# A nanobody against an ASCH domain-containing protein

The target is an ASCH domain-containing protein from Phyllobacteriaceae.

Target sequence: MLFRDQTLAAIASGEVTLAFRRRKRPTVKAGRRVRTASGVVLIGDIAIVDISALSESDASSAGFPTLEALREMLGPDDGTPVYRIELTGLEPDERVALRGEASLSDADWHALTLRFARWDKTAPGYFPSILRAIGAHPEVRAADLAAKAGVETPKFKQDVRKLKELGLTESLEIGYRLSPRGEAVLEKLREHRL

Starting nanobody, numbered sequentially rather than by an antibody scheme: QVQLVESGGGLVQAGGSLRLSCAASESLSNIFIMGWFRQAPGPEREFVATIFINTGSTYYRNSVKGRFTISRDNAKNTVYLQMNNMKPEDTAVYYCAAQSLKNYNPRRIYQYWGQGTQVTVSS

All structures and binding effects here are computed, not measured.

## Aromatic side chains across the CDRs

If only variants that improve binding are worth keeping, does Phe32Ile qualify? It doesn't; predicted binding drops sharply. In the binder's CDR1, Phe32 lies against the target's Gly39, Leu90, Glu91 and Pro92. With isoleucine there, the nanobody has no reliable placement on the target. A broad, flat ring probably spans this patch in a way that a smaller, branched side chain cannot.

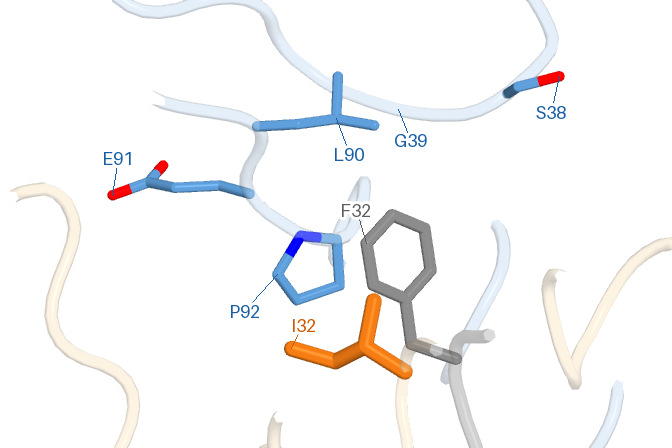
Phe32Ile, with the old side chain in gray, the new one in orange, and target residues Ser38, Gly39, Leu90, Glu91 and Pro92 in blue. Each close-up shows one of several predicted models, with close polar atoms joined by dashes; the description keeps to bonds found in a majority of the models.

Does Tyr59His retain, exceed or fall short of the starting design's binding? It is predicted to exceed it. Tyr59, in CDR2, rests on the target's helical residues Asp5, Gln6 and Ala9. Histidine keeps those contacts and adds a hydrogen bond to the backbone of Gln6. Its smaller ring, with nitrogens available for hydrogen bonding, seems to suit this partly polar surface. The edit is carried forward into the parent sequence, the best design so far, from which each new variant is made.

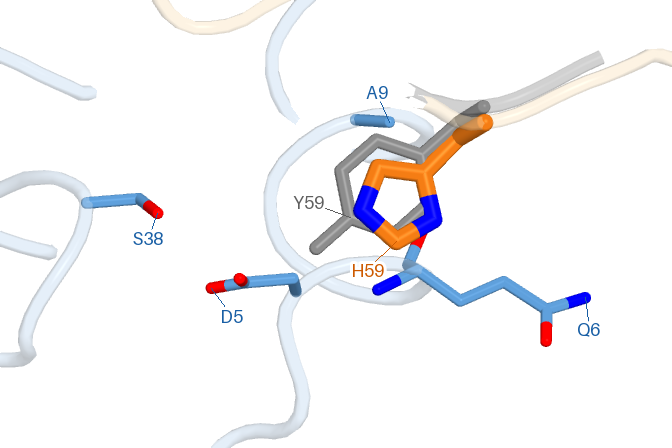
Tyr59His beside the target's Asp5, Gln6, Ala9 and Ser38.

Does the nanobody bind better with Tyr110Leu? No, it is predicted to bind much worse. Tyr110, in CDR3, covers the target's Ala12 and Ser13, whereas leucine only grazes Ala12. Contacts shift elsewhere too: the binder gains packing against the target's Ile11 and Glu15, while Thr50 leaves the target's Ala9, and Asn54 and Thr55 lose their hold on its Ala37. The ring's reach may help set how the whole nanobody sits.

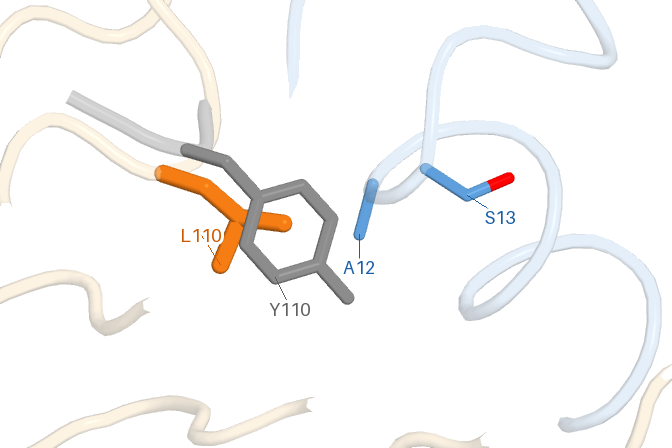
Tyr110Leu beside the target's Ala12 and Ser13.

Is binding lost with Phe32Ile and Ile109Pro together? Yes, computed binding declines steeply, and no convincing complex emerges. In the parent sequence, Ile109 of CDR3 nestles against the target's Ala12 and Leu90. Proline could bend the loop and weaken that packing, but losing the Phe32 ring is already very costly alone, so proline's share is unknown.

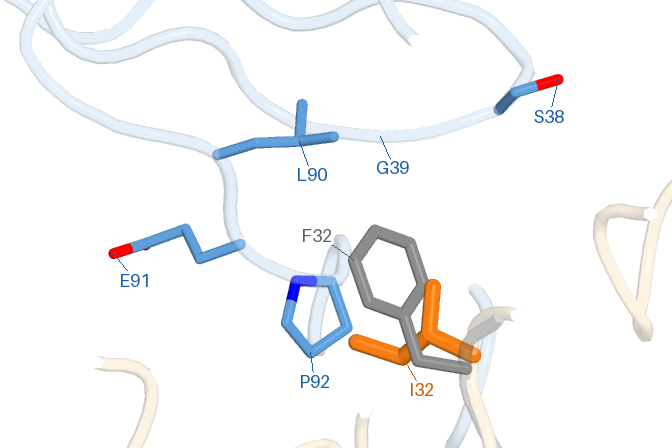
Phe32Ile near the target's Gly39, Leu90, Glu91 and Pro92, with the variant laid onto the parent's pose.

## Polar positions in CDR3 and CDR2

Does Arg107Asn hurt binding? Yes, predicted binding falls. Arg107, in CDR3, only brushes the target's Thr88, and asparagine makes no lasting contact at all. Over in CDR2, Asn54 loses its hydrogen bond to the backbone of the target's Ala37, and Thr55 stops touching that residue. A short side chain may change how the loop settles, though such a faint original contact explains little.

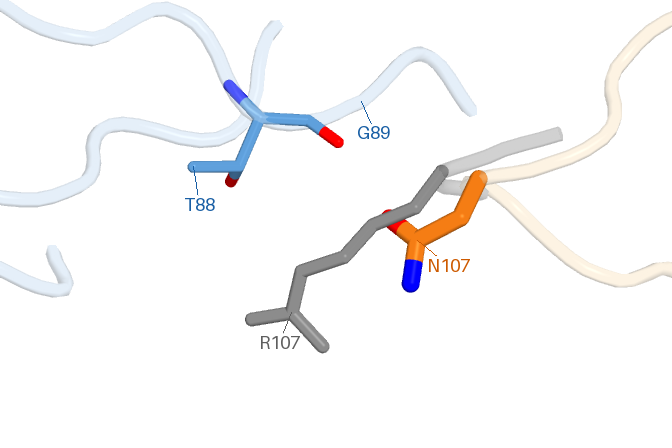
Arg107Asn beside the target's Thr88 and Gly89.

Would you expect Ser57Gly with Arg107Asn to destabilise the complex? Yes, it is predicted to be strongly destabilised, with no dependable binding orientation. Ser57, in CDR2, hydrogen-bonds to the target's Asp5. Glycine removes the hydroxyl and loosens the backbone. Since this variant fares worse than Arg107Asn alone, the serine probably contributes something useful.

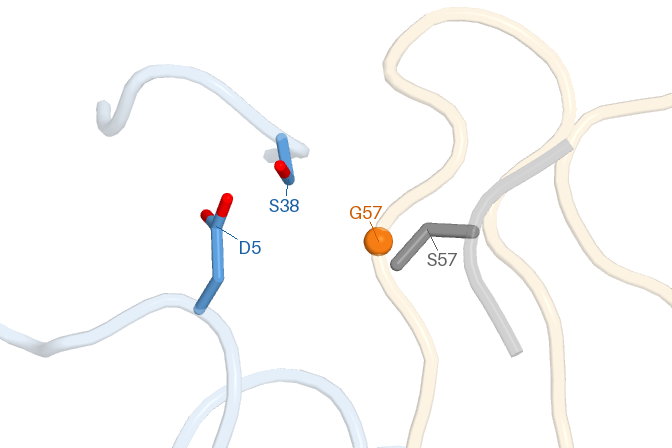
Ser57Gly beside the target's Asp5 and Ser38.

Does Ser57Gly paired with Tyr110Pro qualify as an improvement? It doesn't; modelled binding goes far down, and the nanobody's position becomes uncertain. The pair removes both the hydroxyl that bonds to the target's Asp5 and the ring that covers its Ala12 and Ser13. Glycine and proline can also reshape loops, and either edit could account for the loss.

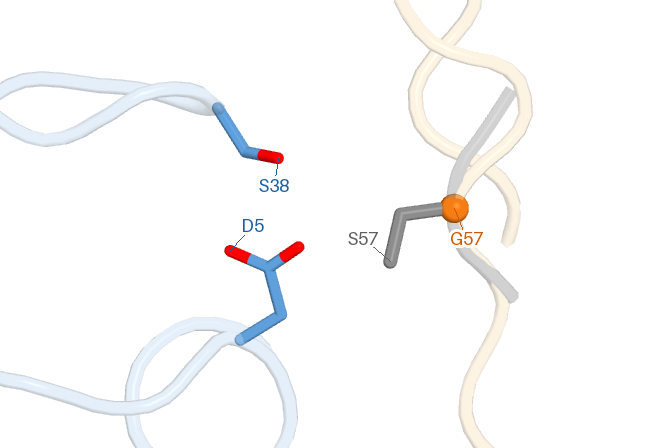
Ser57Gly near the target's Asp5 and Ser38, with the variant superimposed on the parent's pose.

Does Thr55Gly with Ser57Asn match, beat or fall short of the parent sequence? It falls far short in predicted binding. Thr55, in CDR2, sits against the target's Ala37 and Ser38 and hydrogen-bonds to Ser38. Glycine offers no stable contact, and neighbouring Asn54 loses its bond to the target's Ala37 backbone. Asn57 looks well engaged, bonding to the target's Asp5 and Ser38, and framework Phe47 gains contact with its Glu15. That points toward the missing threonine as the problem, though the edits are not separated.

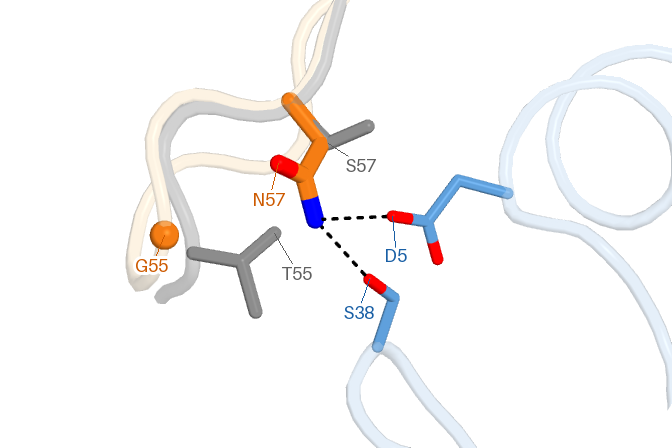
Ser57Asn and Thr55Gly near the target's Asp5 and Ser38, with the old binder laid onto the new pose.

## The target's first helix and the surface around Pro92

Does the nanobody bind better with His59Asn and Leu101Glu? No, the prediction is much worse, with no clear docking position. Asparagine gives up the ring that lies on the target's Asp5, Gln6 and Ala9. In CDR3, glutamate puts a charge where Leu101 meets the target's nonpolar Pro92 and Ala97. Burying an unpaired charge is usually expensive, but both edits may contribute.

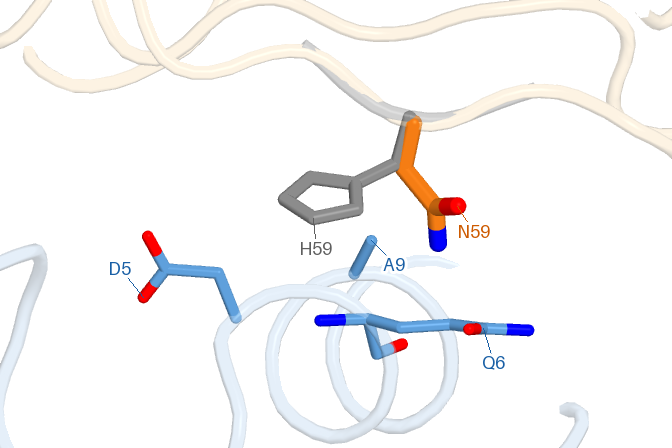
His59Asn near the target's Asp5, Gln6 and Ala9, with the variant laid onto the parent's pose.

Is binding lost with Phe32Val? Yes, predicted binding declines severely, and the complex cannot be modelled with confidence. Valine has even less surface than isoleucine to offer the target's Gly39, Leu90, Glu91 and Pro92. Both replacements are hydrophobic, which suggests that this position depends on the ring's size and shape as well as its greasiness.

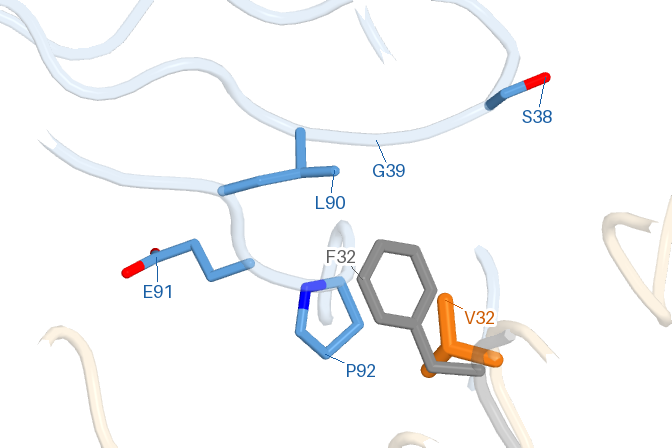
Phe32Val near the target's Gly39, Leu90, Glu91 and Pro92, with the variant overlaid on the parent's pose.

Do Thr55Trp and Tyr104His hurt binding? Yes, they are predicted to hurt it badly, leaving no trustworthy bound structure. Tryptophan is far bulkier than the threonine that fits against the target's Ala37 and Ser38, and it lacks the hydroxyl. In CDR3, histidine offers a smaller, more polar ring where Tyr104 leans on the target's Glu91 and Pro92. Crowding at the first site and poorer packing at the second are both plausible.

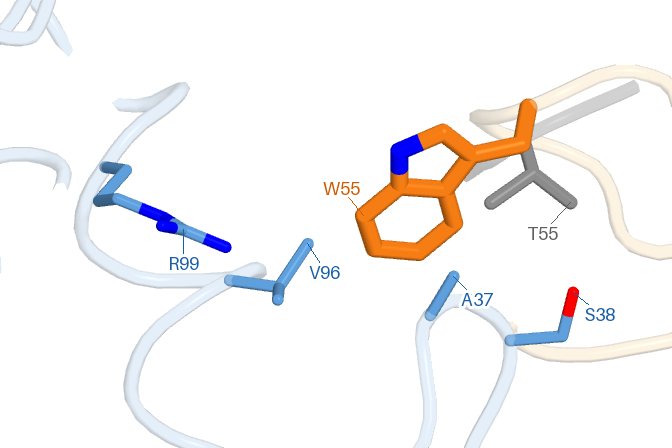
Thr55Trp near the target's Ala37, Ser38, Val96 and Arg99, with the variant laid onto the parent's pose.

## Around the target's Leu90

Would you expect Ile109Leu to destabilise the complex? Yes, the modelled complex is less stable. Leucine touches the target's Ala12 and Leu90 just as isoleucine does, although the binder's distant Asn54 loses its bond to the target's Ala37 backbone. Moving the side chain's branch point may alter the fit, but the local contacts do not explain the drop.

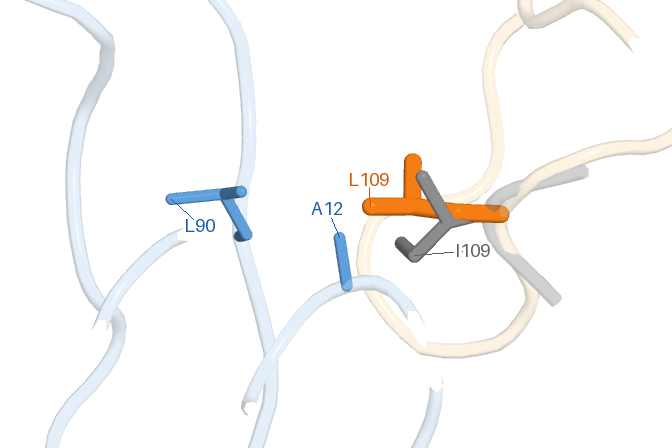
Ile109Leu near the target's Ala12 and Leu90, with the old binder laid onto the new pose.

With better binding as the bar, does Phe32Leu plus Thr55Ile qualify? It doesn't; predicted binding falls heavily, and the nanobody finds no well-defined seat. Leucine takes away the ring that spans the target's Gly39 and Leu90 through Pro92. Isoleucine keeps threonine's branching, but its side chain cannot hydrogen-bond to the target's Ser38. The result fits a need for both features without isolating either.

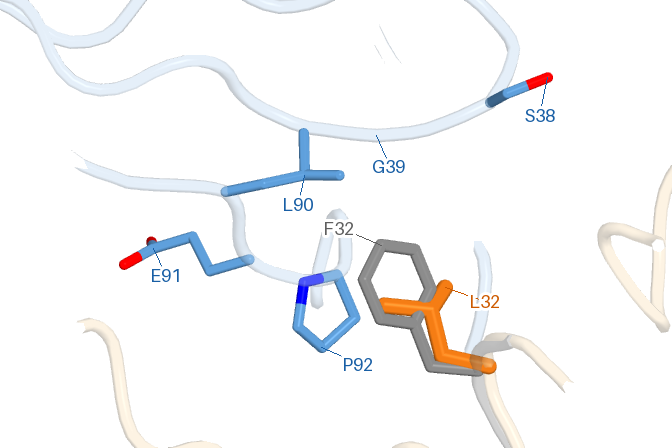
Phe32Leu near the target's Gly39, Leu90, Glu91 and Pro92, with the variant superimposed on the parent's pose.

Does Pro106Arg with Ile109Leu retain, exceed or fall short of the parent sequence's binding? It is computed to fall far short. Pro106, in CDR3, presses against the target's Leu42, and its backbone hydrogen-bonds to that of the target's Leu90. Arginine loses these interactions, instead forming a salt bridge with the target's Glu91 while approaching its positively charged Arg33. Leu109 still meets the target's Ala12 and Leu90. Because Ile109Leu alone costs less, arginine probably adds damage through charge repulsion and the lost backbone pairing.

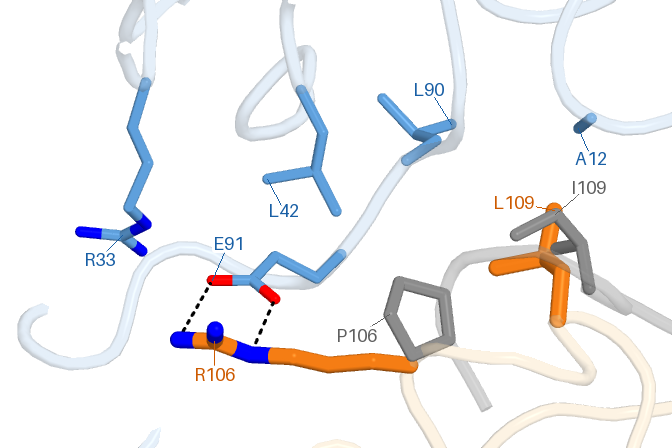
Pro106Arg and Ile109Leu among the target's Ala12, Arg33, Leu42, Leu90 and Glu91.

Does the nanobody bind better with Arg107Gln? No, predicted binding is about the same, so the parent sequence keeps arginine. Glutamine skims the target's Thr88, as arginine does, and also its Leu42, while the binder's Phe37 loses contact with the target's Ser13. The positive charge appears dispensable. Given the decline with the shorter asparagine, length may matter more.

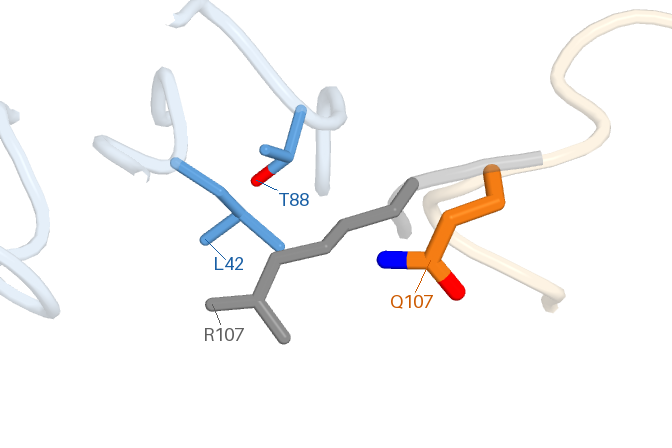
Arg107Gln beside the target's Leu42 and Thr88.

## Side chains facing the target's Ala9, Ala12 and Pro92

Is binding lost with Thr50Met and Tyr104Phe? No, the prediction shows a gain, and both edits join the parent sequence. In CDR2, methionine keeps threonine's contact with the target's Ala9, while Phe104 stays on its Glu91 and Pro92. Each edit removes a hydroxyl, which may make these surfaces easier to bury, but neither can be credited alone.

Elsewhere, the binder's Lys102 gains packing against the target's Glu101. The binder's Phe37 and Phe52 lose touch with the target's Ser13 and Leu90, respectively, and Asn54 loses its bond to the target's Ala37 backbone. That bond also disappears in several weaker variants, so its loss alone is unlikely to explain them.

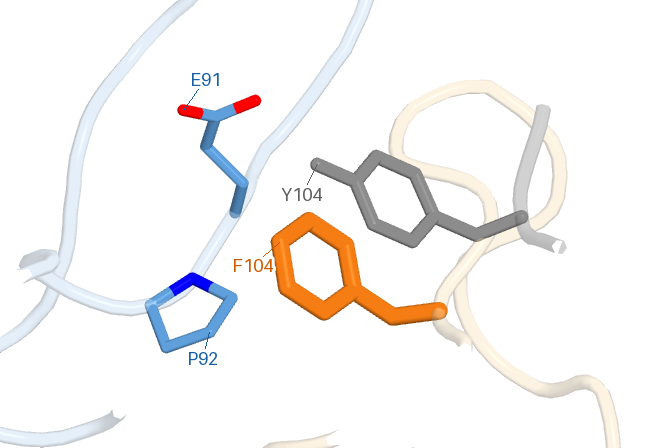
Tyr104Phe beside the target's Glu91 and Pro92.

Do Leu101Asp and Tyr110His hurt binding? Yes, predicted binding suffers greatly, and no credible bound arrangement remains. In the updated parent sequence, Leu101 sits against the target's Pro92, Val96 and Ala97, a nonpolar patch that probably suits a short, charged aspartate poorly. Histidine also shrinks the ring available to cover the target's Ala12, so the cost may be shared.

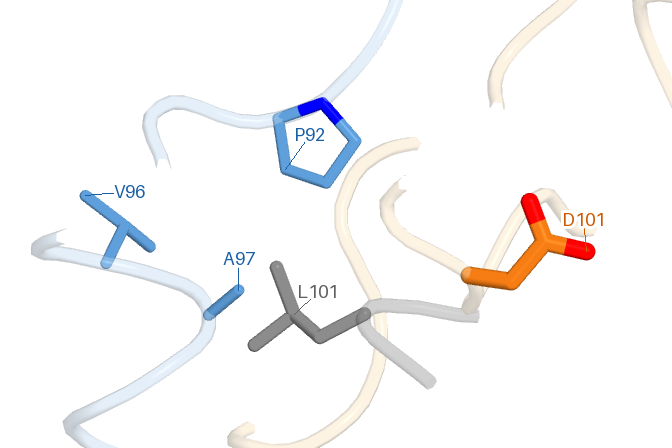
Leu101Asp near the target's Pro92, Val96 and Ala97, with the variant laid onto the parent's pose.

## The whole interface

The best design overall carries Thr50Met, Tyr59His and Tyr104Phe. It is predicted to bind far better than the starting nanobody, with moderate confidence in the modelled interface.

Final sequence: QVQLVESGGGLVQAGGSLRLSCAASESLSNIFIMGWFRQAPGPEREFVAMIFINTGSTHYRNSVKGRFTISRDNAKNTVYLQMNNMKPEDTAVYYCAAQSLKNFNPRRIYQYWGQGTQVTVSS

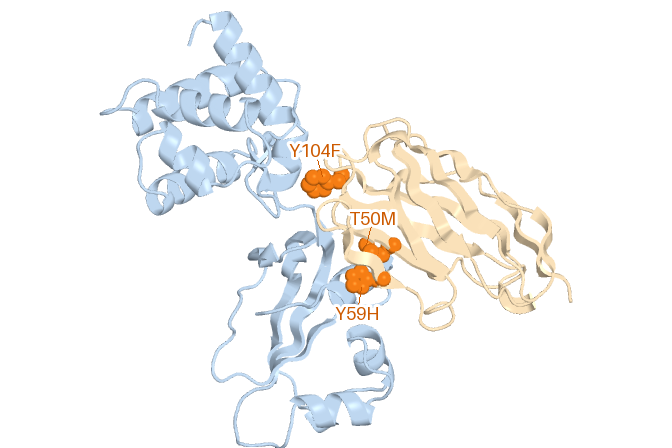
The final complex, with the target in pale blue, the binder in pale orange, and the side chains changed by Thr50Met, Tyr59His and Tyr104Phe as orange spheres.

Around the target's Leu90 through Ala97, the predictions favor closely fitting nonpolar side chains. The clearest case is the binder's aromatic Phe32, supported by Leu101, a phenyl ring at 104, and Pro106 with its backbone hydrogen bond. At 109, which bridges the target's Leu90 and Ala12, isoleucine is preferred to leucine.

Along the target's first helix, they favor histidine at binder position 59 and a large ring at 110, along with methionine at 50 when paired with Phe104. The bond from His59 to the target's Gln6 backbone is absent from the final model, so it may not be the whole reason histidine helps. Nearby, the small hydroxyl-bearing Thr55 and Ser57 appear well matched to the target's Ser38 and Asp5. Binder position 107 accepts either arginine or glutamine.

The predictions argue against replacing the rings at binder positions 32 and 110 with aliphatic side chains, shortening 107 to asparagine, or putting arginine at 106. On the less direct evidence of paired edits, they also discourage acidic residues at 101, glycine at 55 or 57, and larger nonpolar side chains at 55.